How does a binder grip a surface that is greasy in some places and charged in others? This site on a DUF2321 domain-containing protein from unclassified Elusimicrobiota combines a cysteine-flanked loop with helices that mix hydrophobic and acidic side chains. A partner has to cover the nonpolar parts without leaving polar groups stranded. Our binder is a nanobody, and computation alone supplies both the structures and the verdict on whether a substitution helps, harms or leaves binding unchanged.

The target sequence is: MSDFDTAQICLNGHIICSGIKVHPEKKQKYCQLCGSETITKCNHCSTDIRGNYTPGQYNPTPMDKIPPPYCYSCGKPFPWTESKINSIKELTDEIESLTNEDKESLKNSIADIISNTPRTELGANRIKKYLSKAGKEVSQGFRDILVDIASETAKKILFPTQ

The starting nanobody is: QVQLVETGGGSVQAGDSLTLSCAASERKYKPIYSGWYRQVPGKEREPVAALNLRFGEINYADSVEGRFTISRDNAKNTMYLRMSSLKPEDTAVYYCAATYQGRYGIVLLYWGQGTQVTVSS

Structure prediction before any mutation:
Amino acid sequence: MSDFDTAQICLNGHIICSGIKVHPEKKQKYCQLCGSETITKCNHCSTDIRGNYTPGQYNPTPMDKIPPPYCYSCGKPFPWTESKINSIKELTDEIESLTNEDKESLKNSIADIISNTPRTELGANRIKKYLSKAGKEVSQGFRDILVDIASETAKKILFPTQ
Amino acid sequence: QVQLVETGGGSVQAGDSLTLSCAASERKYKPIYSGWYRQVPGKEREPVAALNLRFGEINYADSVEGRFTISRDNAKNTMYLRMSSLKPEDTAVYYCAATYQGRYGIVLLYWGQGTQVTVSS
């Protein structure tokens, strides 16, 4: 019988365990990477956070190494996604060379780069253009946050390997 | 950008000791947690030892408590894992990890590249 295990993830998005049903001994109330509290359920609808997947008679499929950004059941962002989105918006306001319109355009493009959508490449290119106008410290702040939440397609555009 | 570099891995016999080092380049952000993790192929990374740099608390996995010691040299920005009484089941790739307090409440997580530790019977 196919089933998802339950993941335990801290409020900053650090995966504690991808399968607490199979390995309940790996549960931890606090994250050993950052000390924040951990959760196993969506904070909006209480559905279990999906971890490793076991299709019928096959071996388990490992959970992605990046925590899911949104709850599959209610569609709302998990705490680590919401906090990082808010931090990007605050960083955007620090780019003094951008107009208010450009700042809003950047903020509206964030959702397009978290999940792959038909607009992901457009959103990533737009953000890359705005970041070229930012100072080194702000640009580094964006990189530090976006490597954790941006889709792989978006990261390739924003932070190409040198 | 922060770079973590592990050294000190290698092949040893059961009962031997090894010390792993993790040198960090980050000097801008304040570190808040540092630790060692290990991974056996086909399994997930598991925590080995963690150091809460804010409060000085140390936590060990049950399987290594009493045998492994985590420590830090703040002047060198280097963390150590002293592993004694090594067992074959300690064979793994060992990774250091560090988290830093970034701007706007962001916690920044960095991983090293890993160093192999092999313990033969």
């Amino acid at each position: 019988m196919s089933d998802f295990d339950t993941a335990q993830i801290c409020l900053n998005g650090h995966i504690i365990c991808s399968g607490i049903k199979v390995h309940p001994e790996k549960k931890q109330k606090y994250c050993q990477l950052c000390g924040s509290e951990t959760i196993t359920k969506c904070n909006h609808c209480s559905t279990d956070i999906r971890g490793n997947y076991t299709p019928g008679q096959y071996n388990p499929t490992p959970m992605d190494k990046i925590p899911p950004p949104y709850c599959y059941s209610c569609g709302k962002p998990f705490p680590w996604t919401e906090s990082k989105i808010n931090s990007i918006k605050e960083l955007t306001d620090e780019i003094e060379s951008l107009t208010n319109e450009d700042k809003e355009s950047l903020k509206n493009s964030i959702a397009d780069i978290i999940s792959n959508t038909p607009r992901t490449e457009l959103g990533a290119n737009r953000i890359k253009k705005y970041l070229s106008k930012a100072g080194k410290e702000v640009s580094q702040g964006f990189r530090d946050i976006l490597v954790d939440i941006a889709s792989e397609t978006a990261k390739k555009i924003l932070f190409p390997t040198q | 950008q922060v770079q973590l570099v592990e050294t000190g891995g290698g092949s040893v016999q059961a009962g031997d000791s090894l010390t792993l080092s993790c040198a960090a380049s980050e000097r801008k952000y304040k570190p808040i947690y540092s630790g060692w993790y290990r991974q056996v192929p086909g399994k997930e990374r598991e925590p080995v030892a963690a150091l809460n740099l804010r409060f000085g608390e140390i936590n060990y996995a049950d399987s290594v408590e009493g045998r492994f010691t985590i420590s830090r040299d703040n002047a060198k920005n280097t963390m150590y894992l002293r592993m004694s009484s090594l067992k074959p089941e300690d064979t793994a790739v060992y990774y250091c990890a560090a988290t830093y307090q970034g701007r706007y409440g962001i916690v920044l997580l960095y991983w090293g590249q890993g160093t192999q530790v092999t313990v033969s019977s």

Residues are numbered sequentially along each chain, not by an antibody scheme. Each trial modifies the current lead, which at first is this starting design.

What happens with Y33N in CDR1 and L108R in CDR3? The pair is predicted to destabilize the complex, and we discard it. In the current lead, binder Y33 lies across the target's loop at Q32, L33, C34 and G35, while binder L108 rests against the target's D144. Asparagine offers much less surface than an aromatic ring, which could be costly. However, the variant cannot be placed reliably, and neither substitution can be blamed alone.

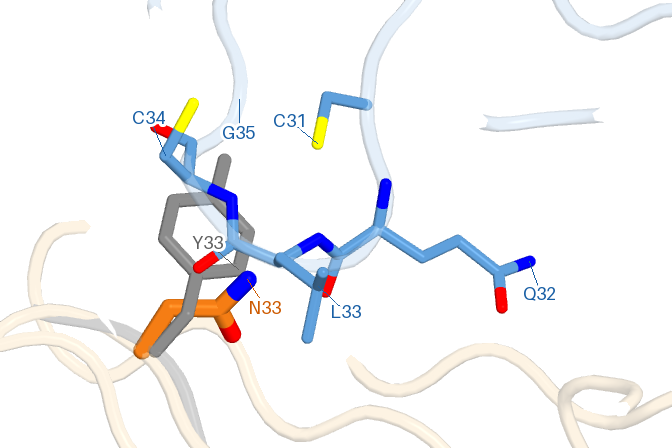
Y33N laid onto the earlier pose near target residues C31 to G35, with the old side chain gray, the new one orange and the target's residues blue. These views use one predicted model apiece and draw its polar contacts as dashes; the text counts only contacts that most of the models share.

How about Y29R in CDR1 with L109K in CDR3? The modelled interaction gets weaker, so the current lead stays. Binder Y29 has no lasting contact with the target, but binder L109 touches the target's L33. The variant's position is uncertain. Lysine may be a poor neighbor for that leucine, although Y29R could also matter.

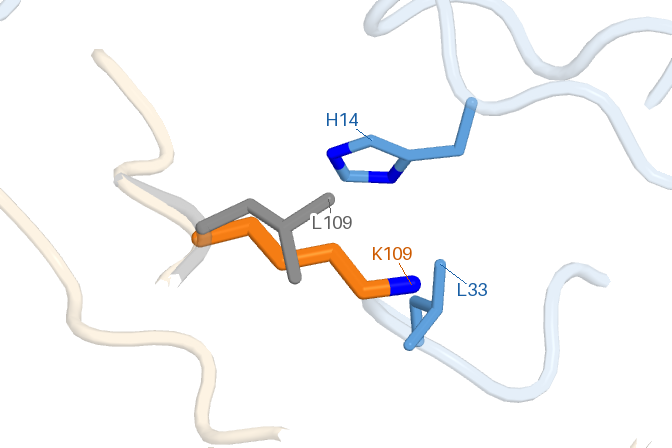
L109K laid onto the earlier pose beside target H14 and L33.

Suppose we make R103H and I106T, both in CDR3? This trial is predicted to destabilize the complex and is set aside. Binder R103 forms a salt bridge with the target's E94, and binder I106 nestles against the target's S87 and I145. Histidine is shorter than arginine and mostly neutral, while threonine is smaller and more polar than isoleucine. Either could loosen the hold on the helices, but no dependable binding arrangement emerges to tell us.

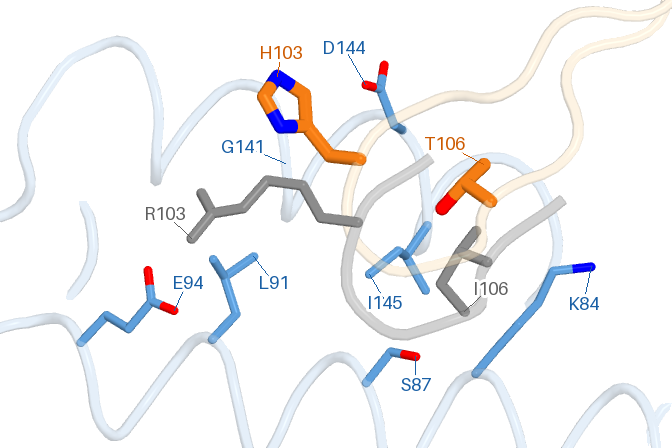
R103H and I106T, with target residues including S87, E94 and I145.

What if L108R is paired with K28T in CDR1? The modelled interaction gets weaker, and neither is kept. Threonine cannot reproduce the salt bridge from binder K28 to the target's E137. Arginine in place of L108 might in principle pair with the target's D144, but the variant's placement is too doubtful to show that. Arginine here has appeared only alongside other substitutions, so its own effect is unknown.

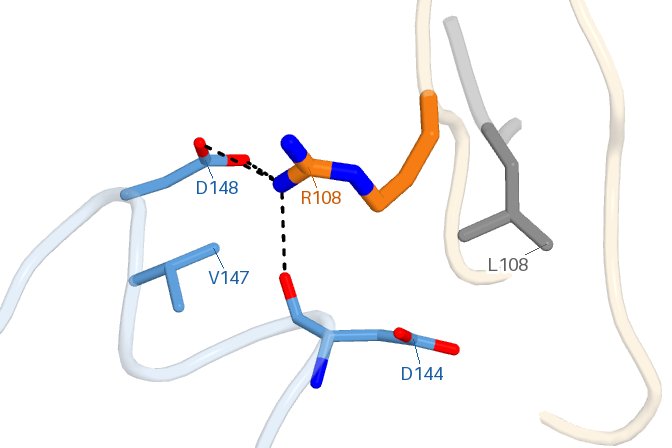
L108R near target D144, V147 and D148.

What does L109A do by itself? It is predicted to destabilize the complex, so leucine stays. The variant finds no convincing fit, but this time a single substitution is responsible. Alanine leaves just a methyl group where leucine reached the target's L33, suggesting that this position needs more nonpolar bulk than that.

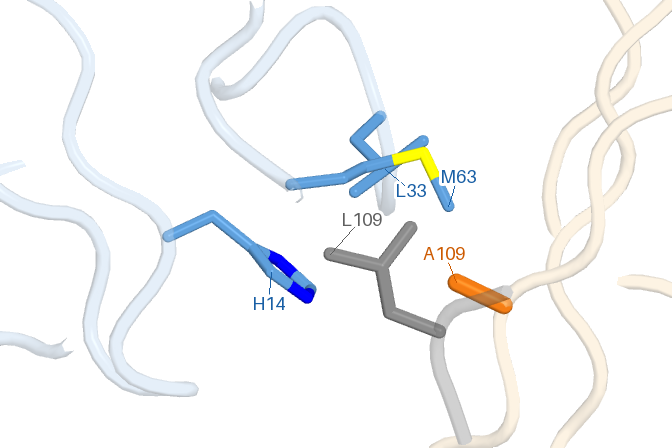
L109A with target H14, L33 and M63.

And Y33R by itself? The modelled interaction gets weaker, and we keep the current lead. Where tyrosine covered the target's Q32 through G35, arginine yields no trustworthy arrangement. A flexible, charged side chain is probably a poor replacement for a flat ring on this uncharged stretch.

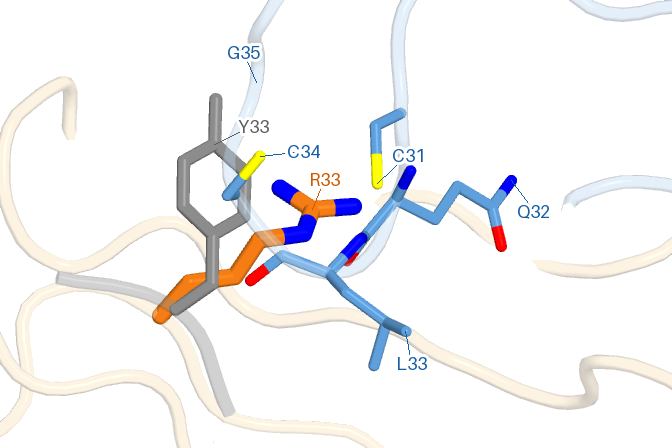
Y33R laid onto the earlier pose near target residues C31 to G35.

What comes of two aromatic substitutions in CDR3, L108Y and L109F? Together they are predicted to destabilize the complex and are dropped. The original leucines meet the target's D144 and L33, respectively. Rings are larger and less pliable, so crowding is plausible, but without a reliable bound structure that remains a guess.

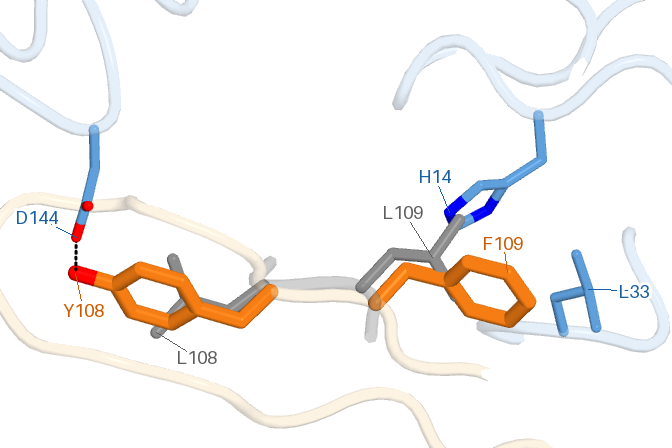
L108Y and L109F with target H14, L33 and D144.

Now, what about Y33F with I106P? The modelled interaction gets weaker, leaving the current lead unchanged. Phenylalanine keeps the ring that covers the target's loop and sheds only the hydroxyl. Proline replaces the isoleucine that touches the target's S87 and I145, and it constrains the CDR3 backbone too. That is the more disruptive chemistry, though this poorly defined complex cannot separate the two.

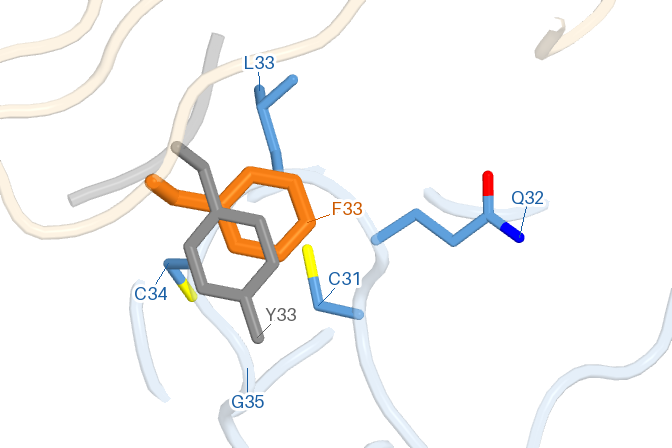
Y33F with target C31, Q32, L33, C34 and G35.

What if Y33F comes instead with F55R in CDR2? The pair is predicted to stabilize the complex greatly, and it becomes the current lead. Binder F33 covers the same target stretch that tyrosine did, Q32 through G35. Binder R55 only grazes the target's Y30, where F55 had no steady contact. Nearby, the binder's framework Y37 gains a hydrogen bond to the backbone of target Q32, and binder T99 shifts its packing from target L33 to C34.

The target's loop may sit more snugly, but we cannot divide the credit between the substitutions. We do learn that phenylalanine is acceptable at 33, which points toward proline as the trouble in the previous trial.

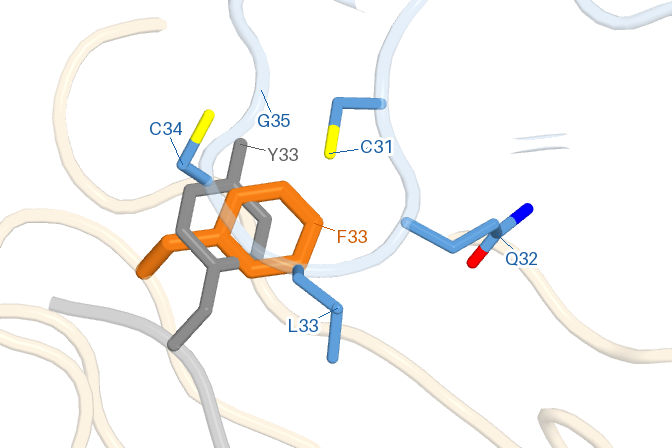
Y33F against target residues C31 to G35.

How do G102L and L109V, both in CDR3, fare? The modelled interaction gets stronger, and both are carried forward. Binder V109 touches the target's H14, whereas leucine touched L33. Valine may be compact enough to fit while offering more surface than alanine. Position 102 has no steady target contact as either glycine or leucine, but it could influence the shape of CDR3, so valine cannot claim the gain alone.

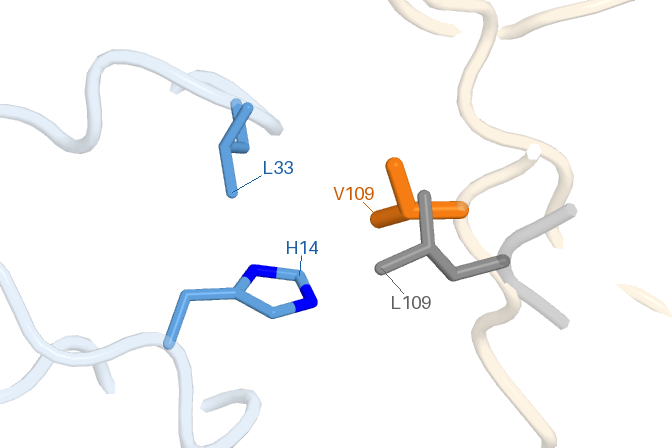
L109V beside target H14 and L33.

What follows from T99R and V107I in CDR3? They are predicted to destabilize the complex severely and are rejected. Binder T99 hydrogen-bonds to the backbone of target L33 and lies against C34, while binder V107 touches the target's N12. Both replacements are larger, and arginine in particular seems unlikely to preserve threonine's short-range bond. With no credible placement for the variant, this is only an inference.

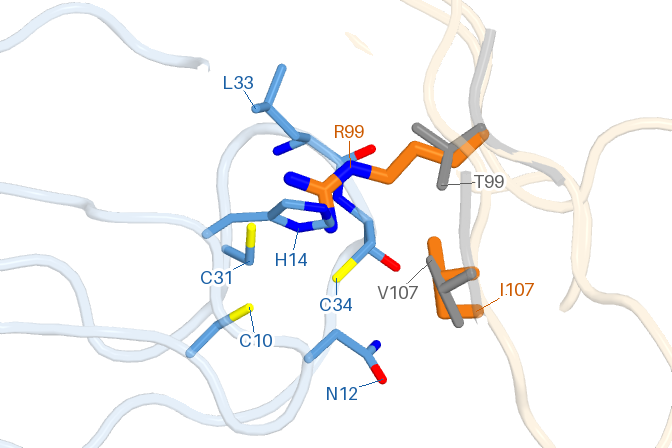
T99R and V107I laid onto the earlier pose, with target residues including N12, L33 and C34.

What does I106V change? The modelled interaction stays about the same, and the current lead keeps isoleucine. Both side chains reach the target's I145, so one carbon seems dispensable when the residue stays branched and hydrophobic. Threonine and proline, tried earlier in pairs, change the chemistry more.

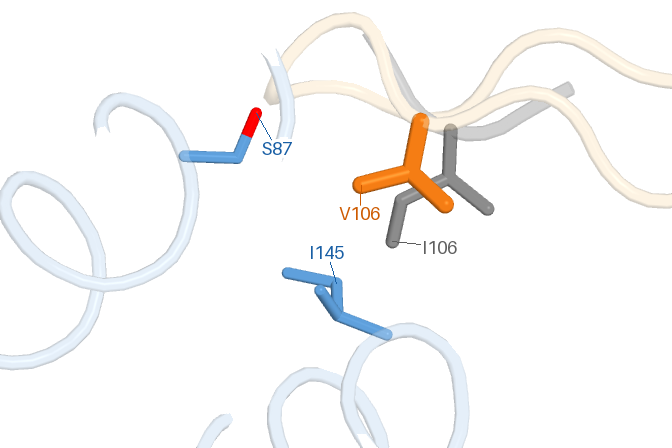
I106V with target S87 and I145.

What about R103Y with V109P? The modelled interaction gets much weaker, and we keep neither. Tyrosine removes the charge that pairs binder R103 with the target's E94. Proline replaces the valine beside the target's H14 and removes a backbone NH, possibly distorting the end of CDR3. The variant's bound geometry is unresolved, and either substitution could contribute.

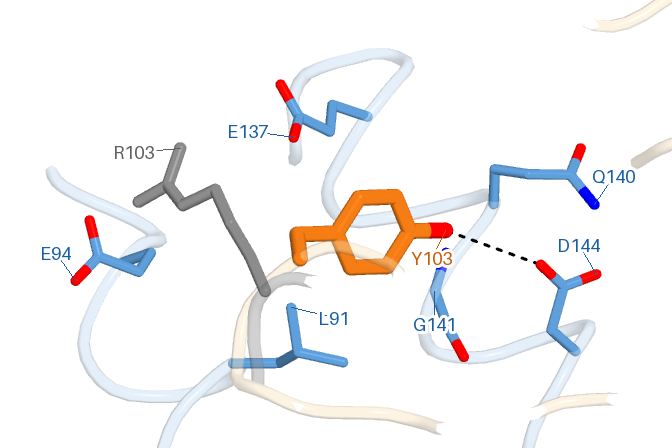
R103Y with target residues including L91, E94 and E137.

What does L108K do alone? It is predicted to stabilize the complex and joins the current lead. By this stage, binder L108 has no steady target contact. Lysine lies against the target's D144 and forms a salt bridge with it, a likely source of the gain. Binder I106 also picks up the target's G141, while binder R103 leaves target E94 and now pairs with E137. The earlier arginine variants differed elsewhere too, so they do not show that this position rejects positive charge.

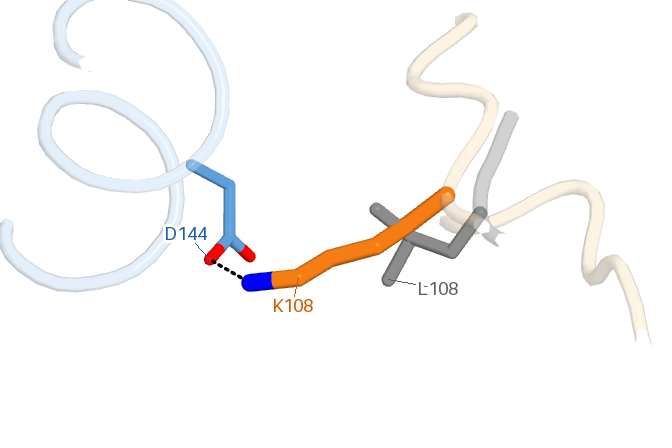
L108K beside target D144.

And if we make L102F and R103E in CDR3? The complex is predicted to be about as stable as before, so the current lead stands. Binder L102 only brushes the target's D144, and R103 pairs with its E137, while neither replacement holds a steady contact. The salt bridge from binder K108 to D144 disappears as well. These losses do not explain the unchanged outcome, and they caution us against treating any modelled salt bridge as essential.

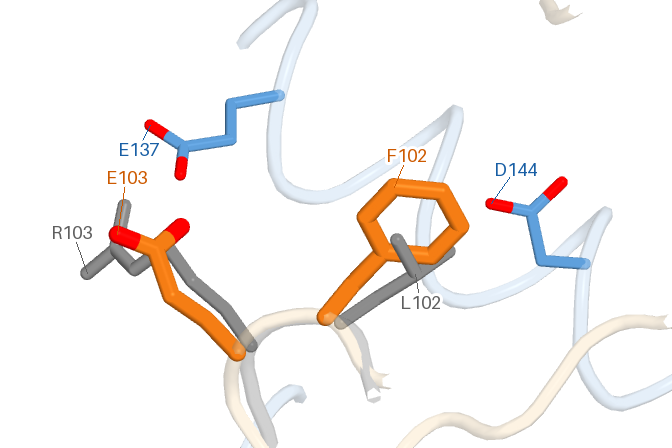
L102F and R103E with target E137 and D144.

The best design overall carries Y33F, F55R, G102L, L108K and L109V. Its modelled interaction is much stronger than the starting design's, and its interface is predicted with confidence.

Its sequence is: QVQLVETGGGSVQAGDSLTLSCAASERKYKPIFSGWYRQVPGKEREPVAALNLRRGEINYADSVEGRFTISRDNAKNTMYLRMSSLKPEDTAVYYCAATYQLRYGIVKVYWGQGTQVTVSS

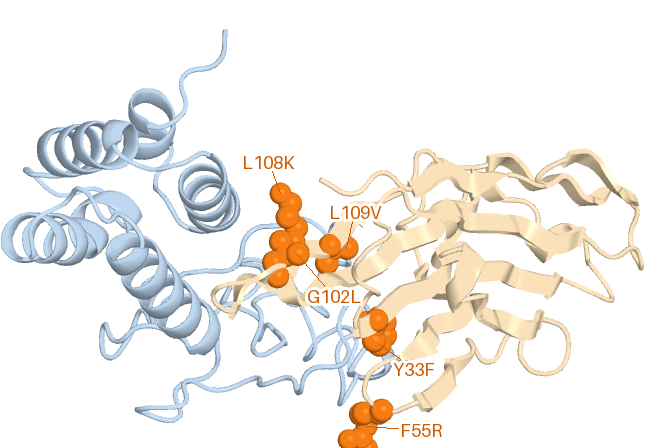
The final complex, with the target pale blue, the binder pale orange and the side chains that differ from the start as orange spheres.

So what does this target want? The predictions favor enclosing its Q32 to G35 loop with an aromatic ring at binder position 33, backbone hydrogen bonds from binder Y37 and T99, and a compact hydrophobic residue at 109, where valine ends up touching both target H14 and L33. Framework P47 and W111 add cover, though they, like Y37, were never varied.

On the helices, the predictions favor isoleucine or valine at binder 106 against target I145, and lysine at 108 opposite target D144. Binder Y104, also never varied, spans target E90, L91 and E94 and hydrogen-bonds through its backbone to S87. Arginine at 103 finds acidic partners but appears replaceable in at least one combination.

The clearest things to avoid are arginine at 33 and alanine at 109, each predicted to destabilize the complex by itself. Prolines at 106 or 109, aromatic rings at 108 and 109, lysine at 109 and enlargement at 99 and 107 are also disfavored, with the caution that each was tested only in a pair.